# Substitutions at the interface of a nanobody with Immunity protein 53

The starting design was a 122-residue nanobody (VHH), modelled with its three CDRs against the strands and a helix of Immunity protein 53 from Dyadobacter. All structures and binding effects were computed rather than measured. Numbering is sequential along each chain, with no antibody scheme.

Target sequence: MTLPQTYLQTGWGDSVDDVDMEDVSWAISETIEMDDEHGVFWVGIFVGDFEVTLEAKKDLTVTGIFNEDEDENVEAKFANWIEIEELYKVFLTKDFDQVRATLKAR

Starting design: QWQLVESGGGLVQAGGSLRLSCTASGFTIRVYPMGWYRQTAGNEREWVAFIASRNYTNYADSVKGRFTISRDNAKNTVYLQMNSLKPEDTAVYYCATRVIRKENRDRPDYYWGQGTPVTVSS

Co-folded model of the target and the binder:
Amino acid sequence: MTLPQTYLQTGWGDSVDDVDMEDVSWAISETIEMDDEHGVFWVGIFVGDFEVTLEAKKDLTVTGIFNEDEDENVEAKFANWIEIEELYKVFLTKDFDQVRATLKAR
Amino acid sequence: QWQLVESGGGLVQAGGSLRLSCTASGFTIRVYPMGWYRQTAGNEREWVAFIASRNYTNYADSVKGRFTISRDNAKNTVYLQMNSLKPEDTAVYYCATRVIRKENRDRPDYYWGQGTPVTVSS
Repeated sequence: MTLPQTYLQTGWGDSVDDVDMEDVSWAISETIEMDDEHGVFWVGIFVGDFEVTLEAKKDLTVTGIFNEDEDENVEAKFANWIEIEELYKVFLTKDFDQVRATLKAR
Repeated sequence: QWQLVESGGGLVQAGGSLRLSCTASGFTIRVYPMGWYRQTAGNEREWVAFIASRNYTNYADSVKGRFTISRDNAKNTVYLQMNSLKPEDTAVYYCATRVIRKENRDRPDYYWGQGTPVTVSS
């Protein structure tokens, strides 16, 4: 049984395989409409045997999880969903160094 | 092809505990959110809890503090530990996963188990 290369999951129990930016835009729209308790989604990308995750909350907090072995998290608060959407574009290109740098610069 | 099989239901007195299991085949639960739902006669299925990747969990208000969802990826199995059971918890319990259809996101595909009945006597 094979794992999908990318997946999206939401705080209200939805999932999407093989994620593209239409899926991210959909998840943002749904997250905006959710209550604070359920207003979260994340995208996971498998690179070999490890996984990188980018999570976004309704309050505009974004968390990157880049190192499974060390539980390294980098968290930042963004000004708007447009900036978060742009970060997901970079994330889906697998430029994890740029995503980490963007999160750390906030 | 995707199958879910629940077990562990039964009769228990109020205040008691039960542990439900749901074993998946045809897919790995590692990357799909798994949920528990329950249904009483004449009513729609009610969401109870779900567990997603990174062990993200959430619960319906009516069960918070009493029920715990967990999973064992190696066994491809999800559990619902039900403590401090009340007569109103009496229902058929189903596990399920929901996958978005990209062509019609308003109509997800649901994959349901057959259900396991739970009766809580007063």

CDR1 lay against target Leu3, Pro4, Tyr7 and Phe46, while CDR2 covered target Gly11 to Gly13 and Trp42. CDR3 paired backbones with target Ser15 and presented basic side chains to target Asp14, Asp20 and Asp23. Each mutant was made from the current lead, initially this design.

## R54H

The predicted effect of R54H in CDR2 was positive, and the mutant became the current lead. Arginine had formed a salt bridge with target Glu55 and rested on Ile65. Histidine gave up the bridge but fitted against target Thr53, Ile65 and Glu70, suggesting that a compact ring could compensate for an ion pair in this background.

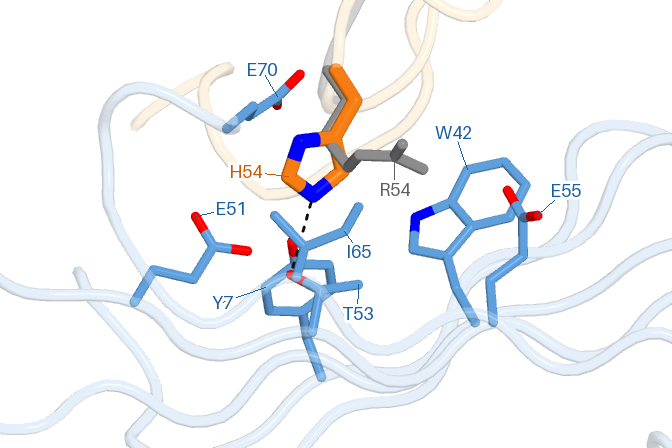
R54H, with the old side chain gray, the new one orange and target residues blue, including Thr53, Glu55, Ile65 and Glu70. The close-ups each come from a single predicted structure, whose polar contacts are dashed; some don't hold up in repeat predictions, and the text doesn't count them.

## G26T/F27R/V99N

G26T/F27R/V99N left computed binding about level and was not retained. In CDR1, previously unengaged positions reached the target: Thr26 grazed its Met1 and Arg27 paired with its Asp17. Position 99 in CDR3 still only brushed target Ser15. Binder Arg30 lost its salt bridge to target Glu51, possibly offsetting the new one.

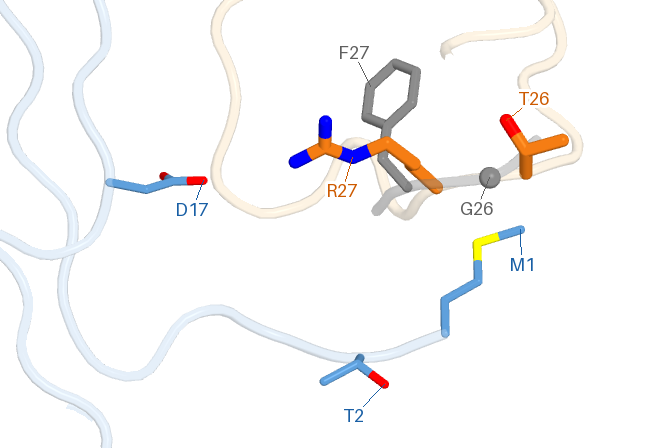
F27R and G26T beside target Met1, Thr2 and Asp17.

## T28W/P33A/H54R

T28W/P33A/H54R was predicted to bind more tightly and became the current lead. In CDR1, the larger Trp28 extended contact from target Leu3 to Met1. Ala33 covered less surface than proline but formed a backbone hydrogen bond to target Ser15, plausibly because alanine has the amide hydrogen that proline lacks. Arg54 restored the bridge to target Glu55, and binder Arg101 gained one to target Asp17. The individual contributions were not separated.

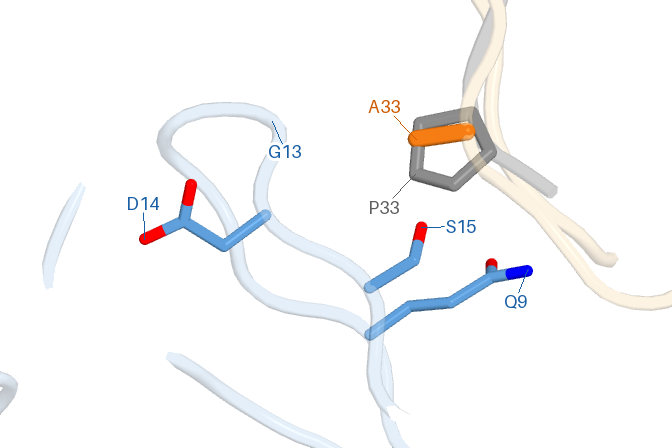
P33A with target Gln9, Gly13, Asp14 and Ser15.

## Y32L/N58D/R105K

Computed binding went down with Y32L/N58D/R105K, which was discarded. Leu32 could not supply the tyrosine's hydrogen bond to target Asp17. Asp58 kept a bond to target His38 but brought negative charge near target Glu37, while Lys105 retained the bridge to target Asp23 and lost that to Glu22. Any of these could have worsened the match to an acidic surface.

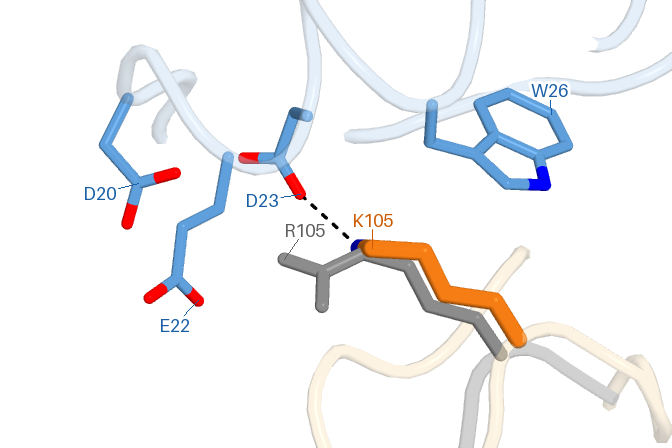
R105K near target Asp20, Glu22, Asp23 and Trp26.

## R98V

R98V in CDR3 was predicted to be neutral, so the current lead stood. Valine lost arginine's salt bridge to target Asp14 and its hydrogen bond to the target Trp12 backbone, but preserved main-chain pairing with target Ser15. Those side-chain bonds therefore appeared dispensable.

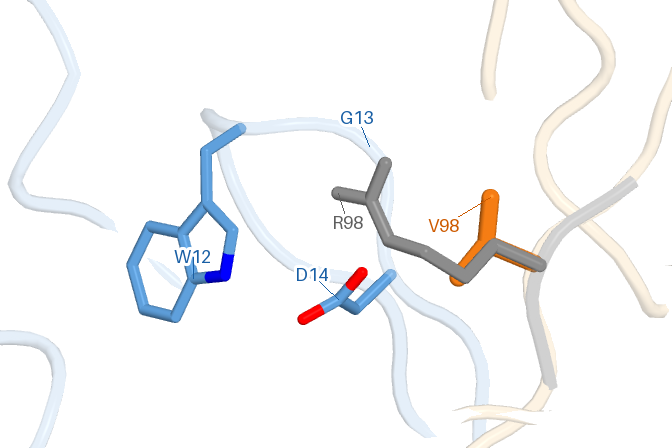
R98V opposite target Trp12, Gly13 and Asp14.

## R98F

R98F was computed to be unfavorable and was dropped. Phenylalanine lost the same side-chain bonds as valine, and also the backbone pairing with target Ser15. The comparison suggested that a bulky ring disturbed the close approach of the two main chains.

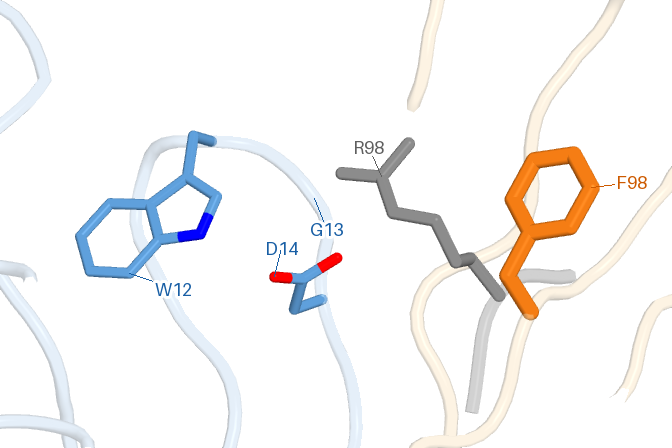
R98F opposite target Trp12, Gly13 and Asp14.

## G26Y/R98T/K102A

G26Y/R98T/K102A had a negative predicted effect and was not kept. Tyr26, like glycine, only skimmed target Met1. Thr98 lost arginine's bonds, including the pairing with target Ser15, and Ala102 lost lysine's links to target Asp18 and Asp23. Binder Arg105 also left target Trp26, consistent with a general loosening of CDR3.

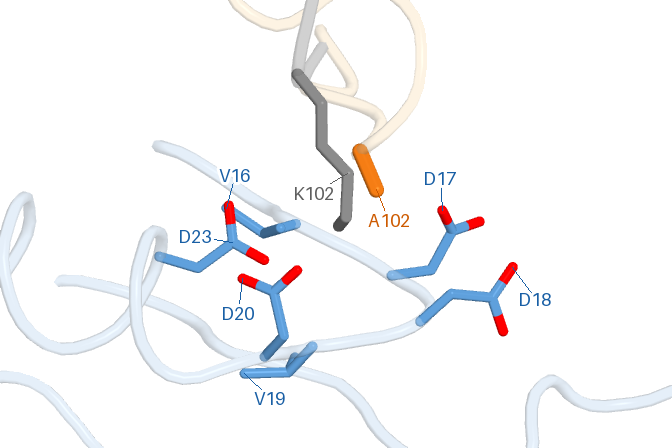
K102A alongside target Val16 to Asp20 and Asp23.

## K102S

K102S made little difference to computed binding, and lysine was retained. Serine had no lasting contact in place of the salt bridge to target Asp23 and the hydrogen bond to the target Asp18 backbone. This tolerance implied that losing lysine was not the main problem in the preceding mutant.

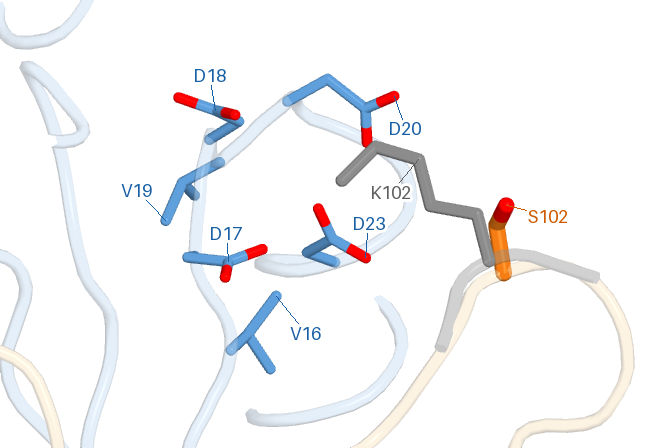
K102S alongside target Val16 to Asp20 and Asp23.

## G26Y/W28R/R30V

G26Y/W28R/R30V was predicted to bind about as well as the current lead, which remained. Tyr26 stayed peripheral, and Arg28 kept tryptophan's contact with target Leu3 but not Met1. Val30 still met target Phe46, without arginine's bridge to Glu51. This part of CDR1 seemed permissive.

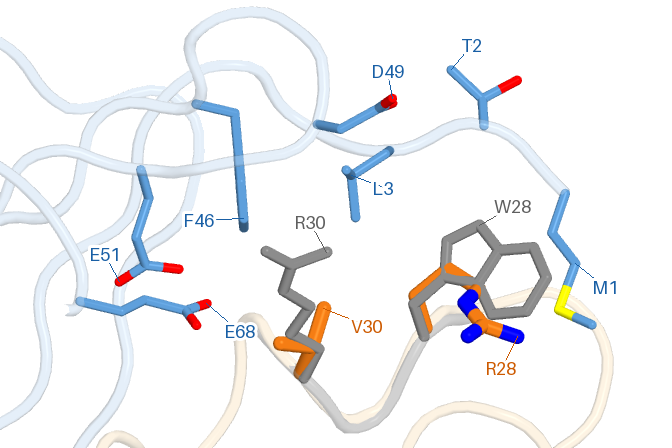
R30V and W28R with target Met1, Leu3, Phe46 and Glu51.

## W28T

The reversion W28T was computed to be neutral and was not adopted. Threonine scarcely reached target Met1 and Leu3, where the indole had rested. Since tryptophan added little and Arg54 had earlier ranked below histidine, P33A became the likeliest source of the gain from T28W/P33A/H54R.

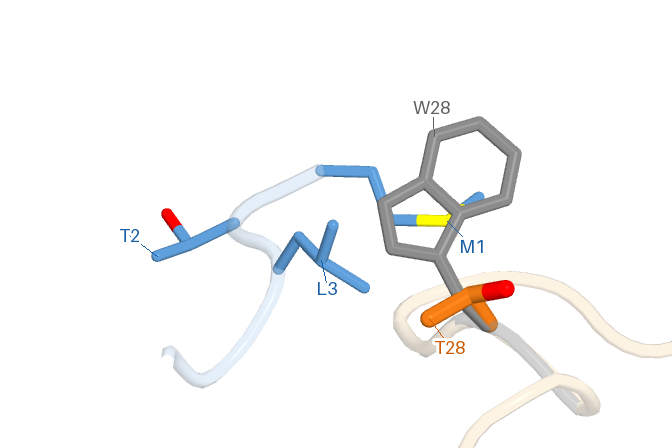
W28T beside target Met1, Thr2 and Leu3.

## F50Y

With F50Y in CDR2, the nanobody was predicted to bind more weakly, so phenylalanine stayed. Both rings lay on target Gly11, Trp12 and Gly13. Tyrosine added hydrogen bonds to the backbone of the first two, while binder Asn58 lost its bond to target His38. The new bonds may not have repaid the cost of accommodating and desolvating a hydroxyl.

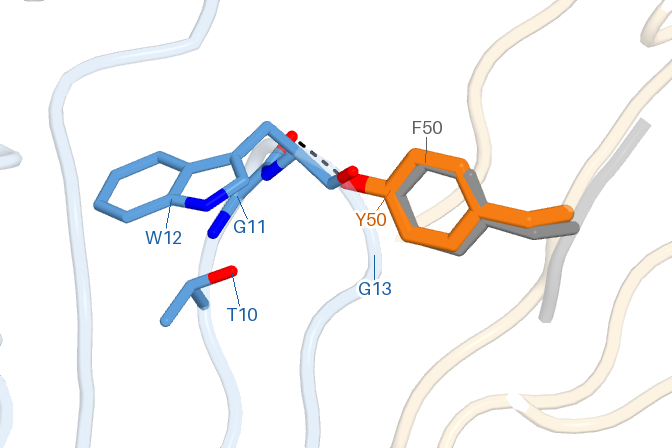
F50Y against target Thr10, Gly11, Trp12 and Gly13.

## R30G/R98Q/R105L

The predicted effect of R30G/R98Q/R105L was negative, and it was set aside. Gly30 lost contact with target Phe46 and Glu51. Gln98 kept the backbone pairing and replaced the bridge to target Asp14 with a hydrogen bond. Leu105 still met target Trp26 but could not bridge to Glu22 or Asp23. Because valine had been tolerated at binder positions 30 and 98, likelier causes were the glycine, the leucine or the cumulative loss of positive charge.

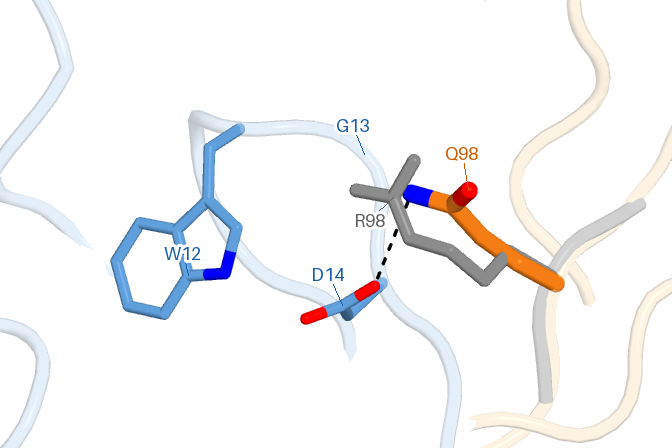
R98Q near target Trp12, Gly13 and Asp14.

## Y32R/S53D/I100L

Computed binding was essentially unchanged by Y32R/S53D/I100L, which was not carried forward. Arg32 exchanged tyrosine's hydrogen bond to target Asp17 for a salt bridge. Asp53 lost serine's side-chain bonds to target Gln9 and Trp42 and approached the like-charged Glu51, while Leu100 reproduced isoleucine's contacts. Gains and losses may have cancelled.

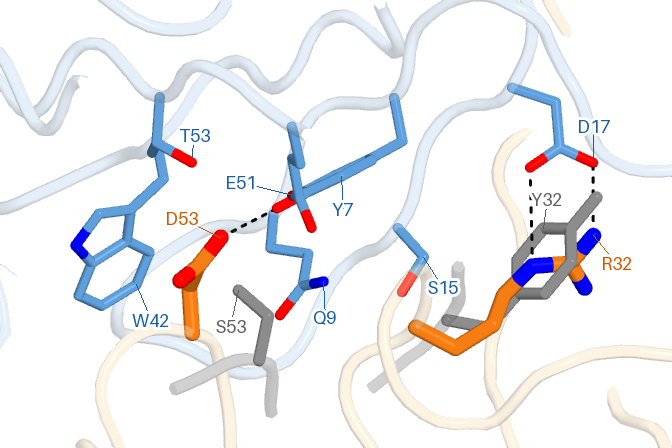
S53D and Y32R among target Tyr7, Gln9, Asp17, Trp42 and Glu51.

## A33V/S53A/I100T

A33V/S53A/I100T was computed to be favorable and became the current lead. Val33 kept the backbone bond to target Ser15 and added contact with Gln9. Ala53 traded serine's side-chain hydrogen bonds for nonpolar contact with target Trp42. Thr100 gave up isoleucine's contact with target Val16 but hydrogen-bonded to Asp14, still engaging Ser15 and Trp26. Closer packing and a polar partner for the aspartate could both have helped, although no substitution was tested alone.

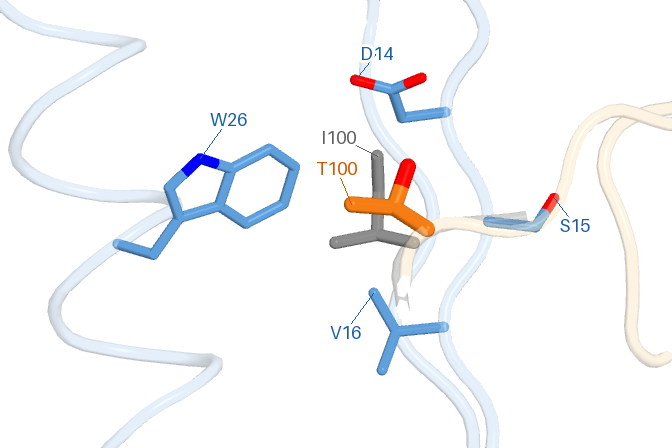
I100T with target Asp14, Ser15, Val16 and Trp26.

## N58T

N58T in CDR2 had no appreciable predicted effect, and asparagine was kept. Threonine replaced hydrogen bonds to target Glu37 and His38 with simple contact against the histidine. Binder framework residue Lys64 gained a bridge to target Glu37, perhaps compensating.

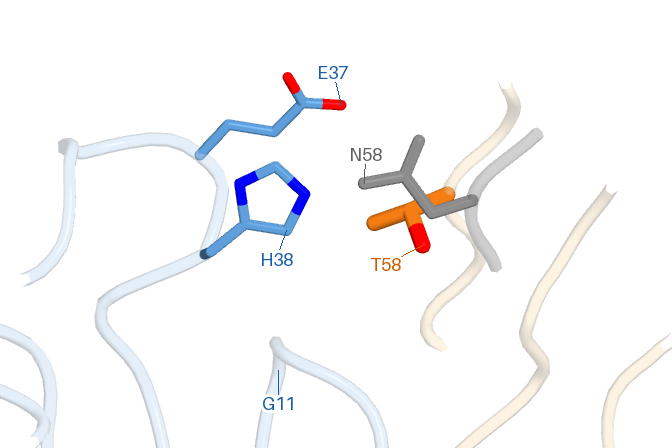
N58T near target Gly11, Glu37 and His38.

## V31Q/V33N/T100S

Computed binding went down sharply with V31Q/V33N/T100S, which was rejected. Gln31 and Asn33 kept the valines' contacts and added hydrogen bonds to the target backbone, the former at Pro4 and the latter at Thr10 and Asp14. Ser100 lost threonine's bond to target Asp14. These contacts did not explain so large a fall, though burying polar amides in place of valines may have been costly.

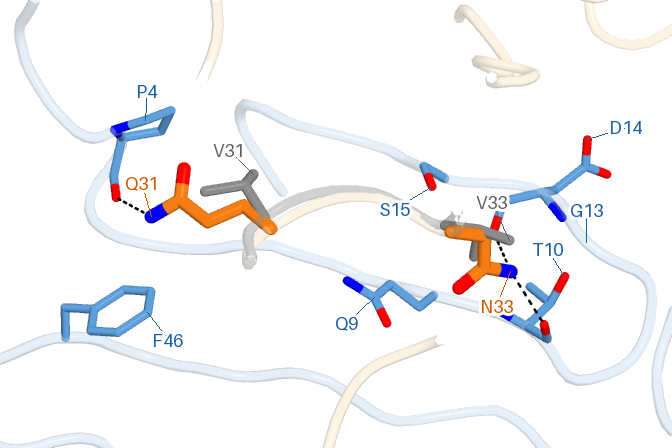
V33N and V31Q with target Pro4, Gln9, Thr10, Asp14 and Phe46.

## V33N/A52Q/R54H

V33N/A52Q/R54H was predicted to bind far more weakly and was not retained. Asn33 again bonded to the target Asp14 backbone. Gln52 reached beyond alanine's contact with target Trp42 to the Thr10 and Gly11 backbone, while binder Phe50 and Tyr56 lost contact with target Gly11, suggesting crowding. His54 lacked arginine's salt bridges but had earlier been favorable alone. Both steep declines shared Asn33, which implicated it without isolating it.

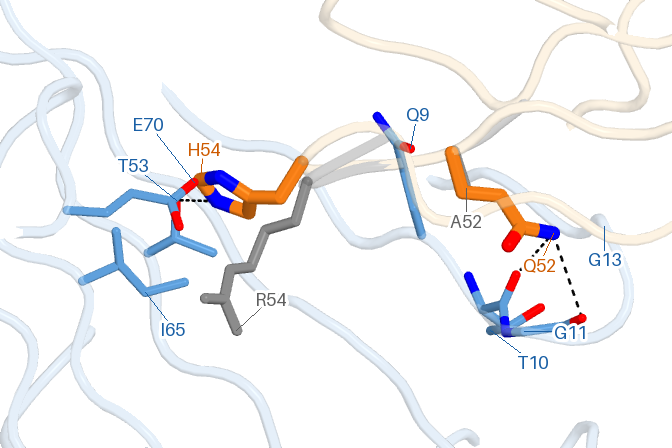
R54H and A52Q among target Thr10, Gly11, Thr53, Ile65 and Glu70.

## The final design: T28W/P33V/S53A/I100T

The best design overall came from the A33V/S53A/I100T mutant. It was predicted to bind far more tightly than the starting design, and its interface was modelled with confidence.

Final sequence: QWQLVESGGGLVQAGGSLRLSCTASGFWIRVYVMGWYRQTAGNEREWVAFIAARNYTNYADSVKGRFTISRDNAKNTVYLQMNSLKPEDTAVYYCATRVTRKENRDRPDYYWGQGTPVTVSS

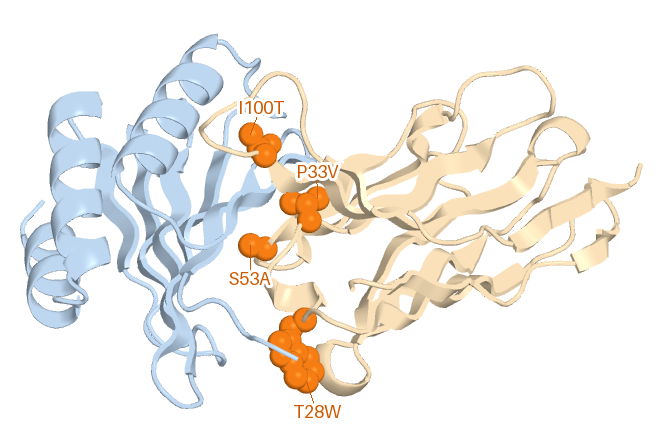
The final complex, with the target pale blue, the binder pale orange and side chains differing from the start as orange spheres.

The predictions favored a binder whose backbone hydrogen-bonded to target Gln9, from positions 30, 31 and 53, and to target Ser15, from positions 33, 98 and 100. Around these bonds, the preferred combination had small nonpolar side chains at binder positions 31, 33, 52 and 53, phenylalanine at 50 over the target's glycines, and threonine at 100. Binder Tyr32 suited target Asp17, position 54 accepted arginine or histidine depending on background, and Arg105 complemented the target's acidic helix.

Binder positions 28, 58 and 102 each tolerated a small polar residue, and 98 tolerated valine. The predictions disfavored tyrosine at 50 and phenylalanine at 98. With less certainty, because the substitutions came in groups, they also argued against amides at 31, 52 and especially 33, an acid at 58, and removing several positive charges at once.